# Reviewing a nanobody against a Nostoc DUF2190 family protein

Target, a DUF2190 family protein from Nostoc (possibly a single domain): MAISYQAQSTVAGVQRAPGYLTVTTAGSIAAGAKSVFIYNAGTKNGIVLGANIVPGQGLSWETTGNDTIGAIAYDPTKDAAATATGTTFWISSLS

Starting nanobody: QVQLQESGGGLVAAGGSLRLSCAASGNISSIRLTGWYRQAPGKERELVASILRSGLPLYADSVKGRFTISRDNAKNTVYLAMASLKPEDTAVYYCAAWRGYLGGISLIILSEPDYWGQGTQVTVSS

Structure prediction before any mutation:
């Protein structure tokens, strides 16, 4: 098993961990990953690819062969109705 | 139908190590995520670590740097290597598995695994 290291800087000031991003602001995971997991670790809704992700839900992407995953937009600051929320996403990726 | 069988629990002194195993059998092709929950007496179950079929892990903050989750695809077995154990790691550890798959993208409700193991006790003495 390989775990890729990713440096991060977040407004929340969370601790860096290998293969983890902890995010509280909108952003995007760049295209090119082989696998991604986004998990709503907070207590309110957030958005991934325009859809609500409620607390305790995650989305996983997996690929085979030479395929890679496209860019993935996320926003833990609001829900799909544009209501301000303020949640935390845990993001893991493998390149 | 999927069966999950845990093993490797036991009594260990603080600072010690254990490795838990979760062997999956049955119709396992739909399993995309396997992981570990734990439940201490009087507390709710909490996620410890999970691993996608791709090998991508996710760890709870409380165990980062001390626990390592891995998988052996040939044996359909997921392992949790626990090091630097503390008395607060004492709990029943449950293997859990999640179905998923819609063309390589899965919605996973971590609080609602599709399958649970029976649990294995880990006790860390002070």
């Amino acid at each position: 098993m390989a775990i890729s290291y990713q440096a991060q800087s977040t407004v929340a000031g969370v601790q860096r961990a290998p293969g983890y991003l902890t995010v509280t602001t909108a952003g995007s995971i760049a295209a090119g990953a082989k696998s991604v997991f986004i998990y709503n670790a907070g207590t309110k809704n957030g958005i991934v690819l325009g859809a609500n992700i409620v607390p305790g839900q995650g989305l996983s992407w997996e690929t085979t062969g030479n395929d890679t995953i496209g860019a993935i937009a996320y926003d833990p600051t609001k829900d799909a109705a544009a209501t301000a929320t303020g949640t935390t996403f845990w993001i893991s990726s493998l390149s | 139908q999927v069966q999950l069988q845990e093993s490797g629990g036991g009594l260990v002194a603080a600072g010690g190590s254990l490795r838990l195993s979760c062997a999956a059998s049955g119709n396992i092709s739909s399993i995309r995520l396997t992981g570990w929950y734990r439940q201490a007496p009087g507390k709710e179950r909490e996620l410890v670590a999970s691993i996608l079929r791709s090998g991508l892990p996710l760890y709870a903050d409380s165990v980062k740097g001390r626990f390592t989750i891995s998988r052996d695809n040939a044996k359909n077995t997921v392992y949790l290597a626990m090091a630097s154990l503390k008395p607060e790691d004492t709990a029943v550890y449950y293997c859990a598995a999640w179905r998923g798959y819609l063309g390589g993208i899965s919605l996973i409700i971590l609080s609602e695994p599709d399958y649970w193991g029976q649990g294995t006790q880990v006790t860390v003495s002070s």

The site is mostly β-strand. The binder's CDR3 pairs backbone to backbone with the target strand from G56 to E62, while CDR2 lies across target S35, F37, Y39 and W90 to L94. Numbering is sequential along each chain, with no antibody scheme, and every swap is in the binder. All structures and binding outcomes here come from computation rather than experiment.

## 1. L110F

In CDR3, L110 rests on target F37 and Y39 and shares a backbone hydrogen bond with G56. With the starting design as the baseline, L110F raises predicted affinity.

F110 keeps both aromatic partners and adds target G58 and L59, with its backbone bond moving to G58. The larger ring probably covers this patch better and settles the loop further along the strand. This variant becomes the running best.

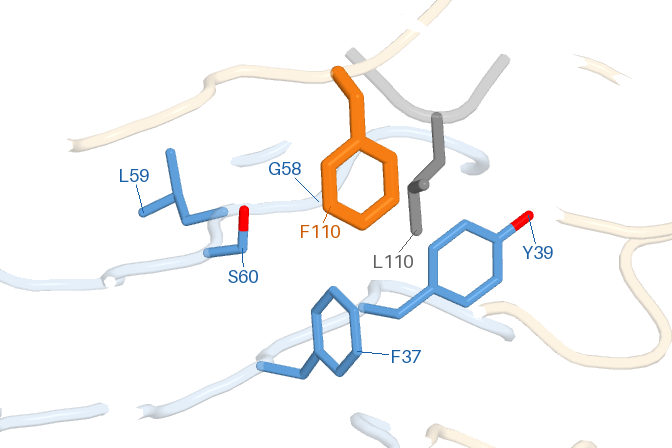
L110F near target F37, Y39 and G58, with the old binder overlaid on the new pose (old side chain gray, new orange, target residues blue). Throughout, dashed lines are the polar contacts of just the one model drawn; the text follows the consensus of the predictions, so the two can differ.

## 2. Y59P and F110G

Y59 in CDR2 touches target Y20, and F110 covers F37, Y39, G58 and L59. The modelled hold on the target becomes far looser.

No reliable complex emerges. Glycine removes the ring at 110, and proline removes another while restricting the backbone. Either could be responsible.

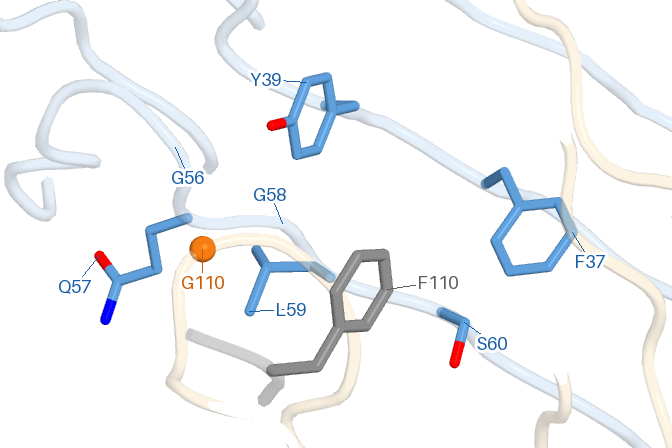
F110G overlaid on the earlier pose, near target F37, Y39, G58 and L59.

## 3. S50L and I105Y

S50 in CDR2 only grazes target F37, and I105 in CDR3 leans on T63. On this prediction, the pair would make binding stronger.

L50 now sits against F37. Y105 keeps T63 and both contacts and hydrogen-bonds to target W61. Each larger side chain plausibly fills unused space, though their contributions cannot be separated. Both are carried forward.

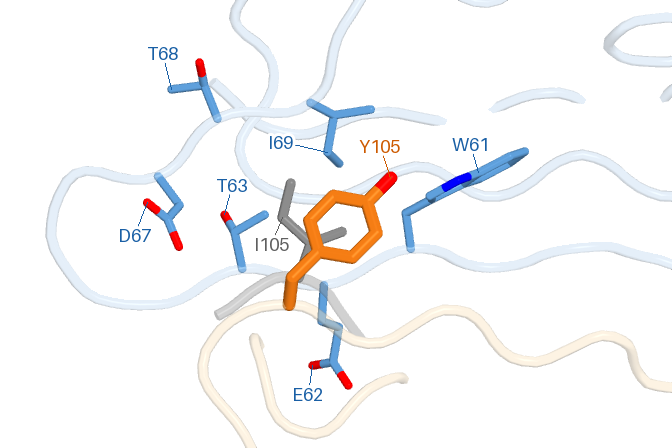
I105Y beside target W61, E62 and T63.

## 4. P57I and F110L

P57 in CDR2 touches target P18 and makes a backbone hydrogen bond to S92, while F110 spans F37, Y39, G58 and L59. There is reason to expect that these swaps make binding much weaker.

The binder shifts: I57 keeps only P18, L110 keeps only Y39, and binder L33 leaves target F37. Variant 1 suggests that losing phenylalanine contributes, but losing proline's rigidity may matter too.

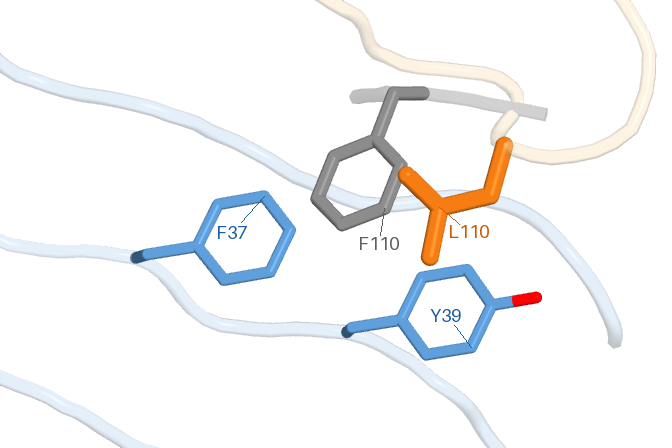
F110L near target F37 and Y39, with the old binder overlaid on the new pose.

## 5. S54N

S54 in CDR2 hydrogen-bonds to target S35 and lies against E62, which it also bonds through backbone. I'd call S54N a heavy loser for predicted binding.

The binder has no dependable placement. Asparagine is also polar, so the likelier problem is its extra bulk close to S35 and E62.

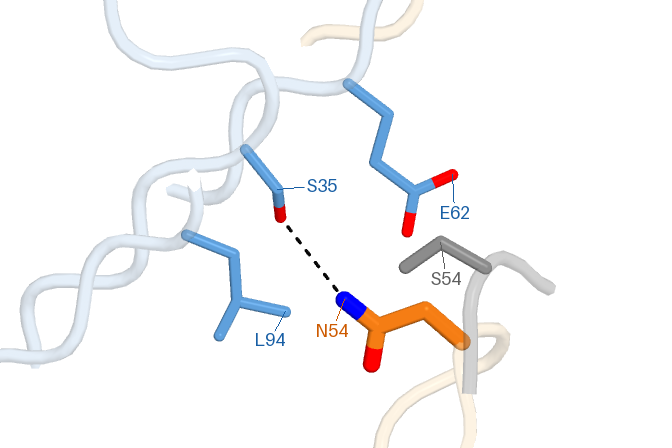
S54N near target S35, E62 and L94.

## 6. I109K and F110L

I109 in CDR3 lies on target Q57 and L59, and its neighbor F110 reaches F37, Y39, G58 and L59. Against the running best, the computed binding outcome is a large loss.

The resulting structure is too uncertain to read contacts from. Lysine puts a charge beside a hydrophobic target residue, and leucine gives up the ring, so both may contribute.

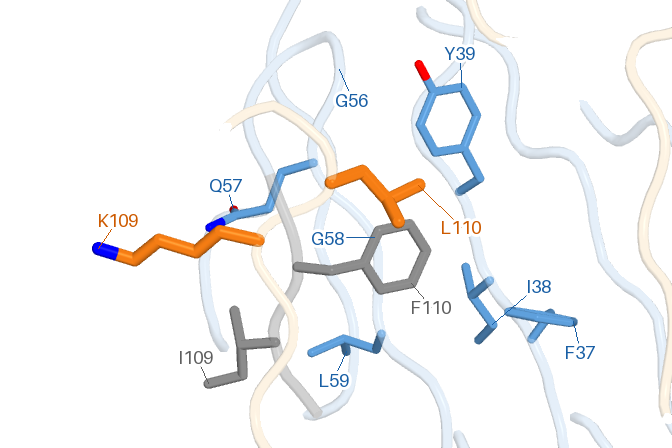
I109K and F110L overlaid on the earlier pose, near target F37, Y39, Q57 and L59.

## 7. L58Y

L58 in CDR2 nestles among target F37, Y39 and W90. Relative to the running best, L58Y sharply lowers predicted affinity.

No convincing binding arrangement is found. The space among these rings probably accommodates leucine but not a longer, rigid side chain with a hydroxyl. Aromatic surroundings do not guarantee room for another ring.

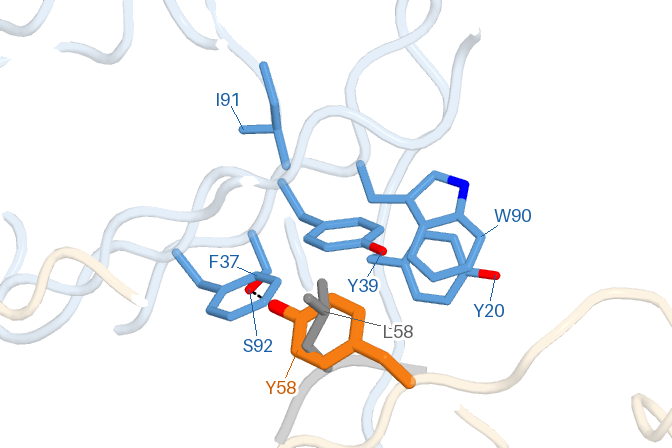
L58Y among target F37, Y39 and W90.

## 8. L107M

L107 in CDR3 contacts target L59 and W61. With methionine here, the modelled hold is neither tighter nor looser.

M107 keeps W61 but lets go of L59. A flexible hydrophobic chain of similar size appears to be an adequate substitute. The running best retains leucine.

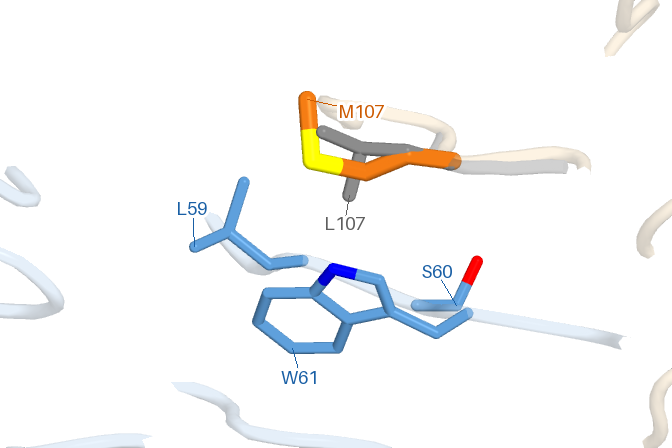
L107M beside target L59, S60 and W61.

## 9. L33F and R53K

L33 in CDR1 rests on target F37, and R53 in CDR2 makes a backbone hydrogen bond to E62. On this prediction, the pair would make binding far weaker.

The complex cannot be modelled with confidence. Phenylalanine may crowd F37, which several binder residues already surround. Lysine preserves the positive charge, but it is not tested alone and cannot be cleared.

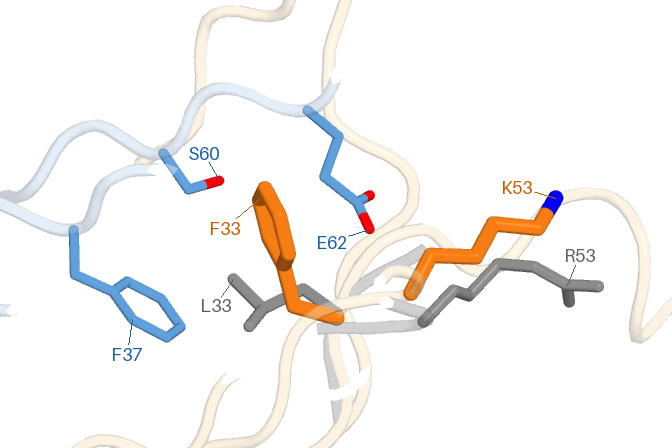
L33F and R53K overlaid on the earlier pose, near target F37, S60 and E62.

## 10. G104E and I109D

In CDR3, G104 hydrogen-bonds through its backbone to target T64, and I109 touches Q57 and L59. These swaps are expected to weaken binding greatly.

Both acidic residues make only glancing contact, and the binder slides. Its S106 pairs with target S60 instead of E62, and its framework D61 loses hydrogen bonds to target T22 and W90. Added bulk at 104, lost hydrophobic contact at 109 or repulsion from target E62 could each disturb the pairing.

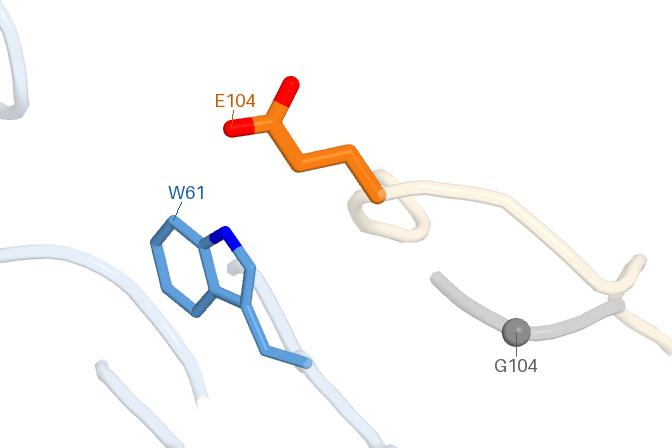
G104E near target W61, with the old binder overlaid on the new pose.

## 11. L52N

L52 in CDR2 sits against target F37, S60 and E62. I'd call L52N a big winner for predicted binding.

N52 keeps F37 and E62 while hydrogen-bonding to both S35 and S60. Asparagine is close to leucine in shape, but its amide can donate and accept hydrogen bonds. It likely satisfies two serines that leucine could not, bridging neighboring target strands. N52 joins the running best.

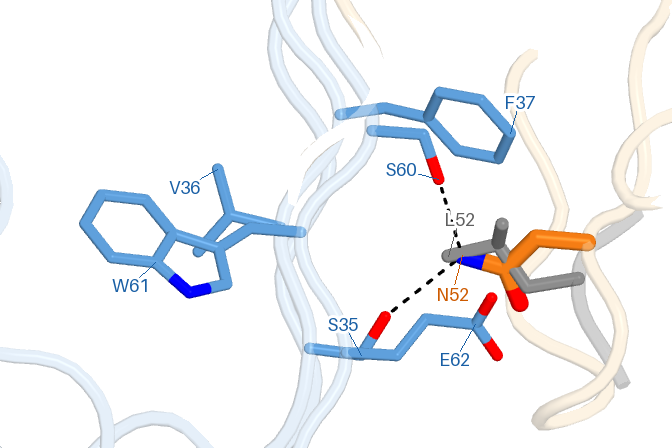
L52N among target S35, F37, S60 and E62.

## 12. R53S and L56Y

R53 has a backbone hydrogen bond to target E62. L56, also in CDR2, touches P18, S35, V36, F37, S92 and S93. Compared with the running best, the computed outcome is a loss.

S53 bonds to E62, and Y56 bonds to target G19, S92 and S93. However, Y56 leaves V36 and F37, and binder N52 loses its bond to S60. The new polar contacts apparently fail to compensate, although removing arginine's charge near E62 may also matter.

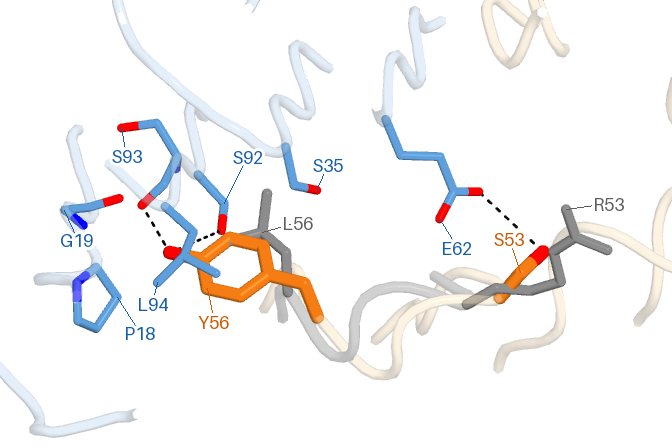
R53S and L56Y near target G19, S35, E62, S92 and S93.

## 13. N52T

N52 links target S35 and S60 by hydrogen bonds and touches F37 and E62. Against the running best, N52T lowers predicted affinity by a wide margin.

T52 keeps F37 and E62 and bonds to the latter, but both serine bonds disappear. Polarity alone seems insufficient: the shorter, branched threonine probably cannot span the gap as the amide does.

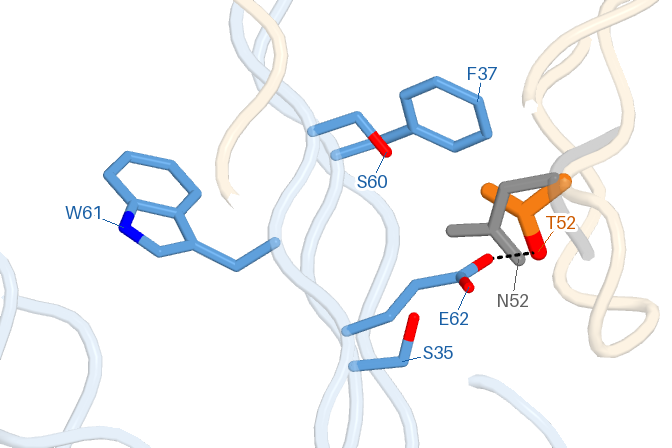
N52T among target S35, F37, S60 and E62.

## 14. S54G

In the running best, S54 lies against target E62 and bonds to it through both side chain and backbone. With S54G, the modelled hold stays about the same.

G54 retains just the backbone bond, so the hydroxyl looks dispensable. Together with S54N, tested before N52 was present, this suggests that small size matters most here. Serine stays.

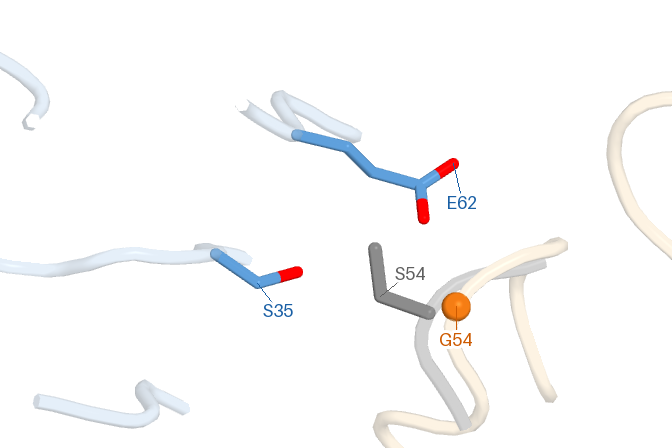
S54G near target S35 and E62.

## 15. L56A

L56 occupies the patch formed by target P18, S35, V36, F37, S92 and S93. On this prediction, L56A would make binding much weaker.

A56 touches only target L94. Binder N52 also loses its bond to S60, and R53 its bond to E62. Leucine probably both fills the patch and steadies the neighboring CDR2 residues.

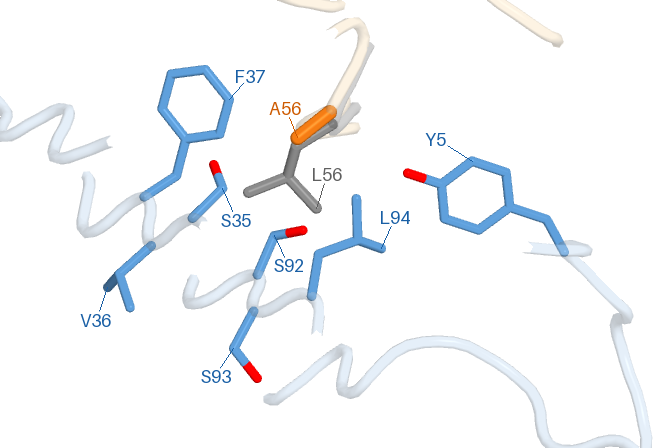
L56A near target S35, V36, F37, S92 and L94.

## 16. L56I

L56 again starts against target P18, S35, V36, F37, S92 and S93. There is reason to expect that isoleucine makes binding far weaker.

I56 reaches only S35 and L94, and the bond from binder N52 to target S60 is again lost. Isoleucine matches leucine in volume but branches nearer the backbone, so shape is the likely problem.

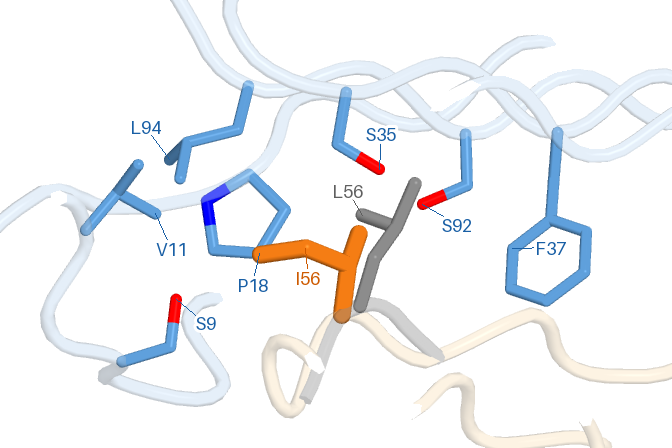
L56I near target P18, S35, F37, S92 and L94.

## The resulting design

The best design overall is variant 11, carrying S50L, L52N, I105Y and L110F. Its modelled interface is confident, and its predicted binding is far better than that of the start.

Final nanobody: QVQLQESGGGLVAAGGSLRLSCAASGNISSIRLTGWYRQAPGKERELVALINRSGLPLYADSVKGRFTISRDNAKNTVYLAMASLKPEDTAVYYCAAWRGYLGGYSLIIFSEPDYWGQGTQVTVSS

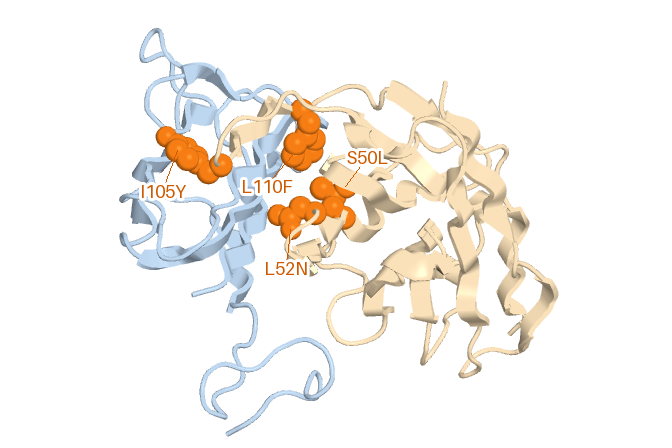
The whole final complex, with the target pale blue, the binder pale orange and side chains that differ from the start as orange spheres.

## What this target wants

The predictions favor hydrophobic cover over target F37 and Y39, supplied by phenylalanine at binder position 110 and leucines at 33, 50, 56 and 58. Fit matters: alanine and isoleucine fail to replace L56, and tyrosine fails to replace L58. Beside this patch, asparagine at 52 is preferred to leucine or threonine, apparently because it bridges target S35 and S60. Position 54 does best kept small, as serine or glycine.

They also favor CDR3 paired along the target strand, with binder S106, I108 and F110 bonded through backbone to target E62, S60 and G58. Position 107 accepts leucine or methionine against target W61. Tyrosine at 105 suits that same tryptophan, though its predicted benefit is shared with L50.

Avoid shrinking 110, reshaping 56, enlarging 54 or 58, or giving up the amide at 52. Charges at 104 or 109, phenylalanine at 33, and replacements for R53, P57 or Y59 also warrant caution, but each is tested only alongside another swap, so its individual cost is unresolved.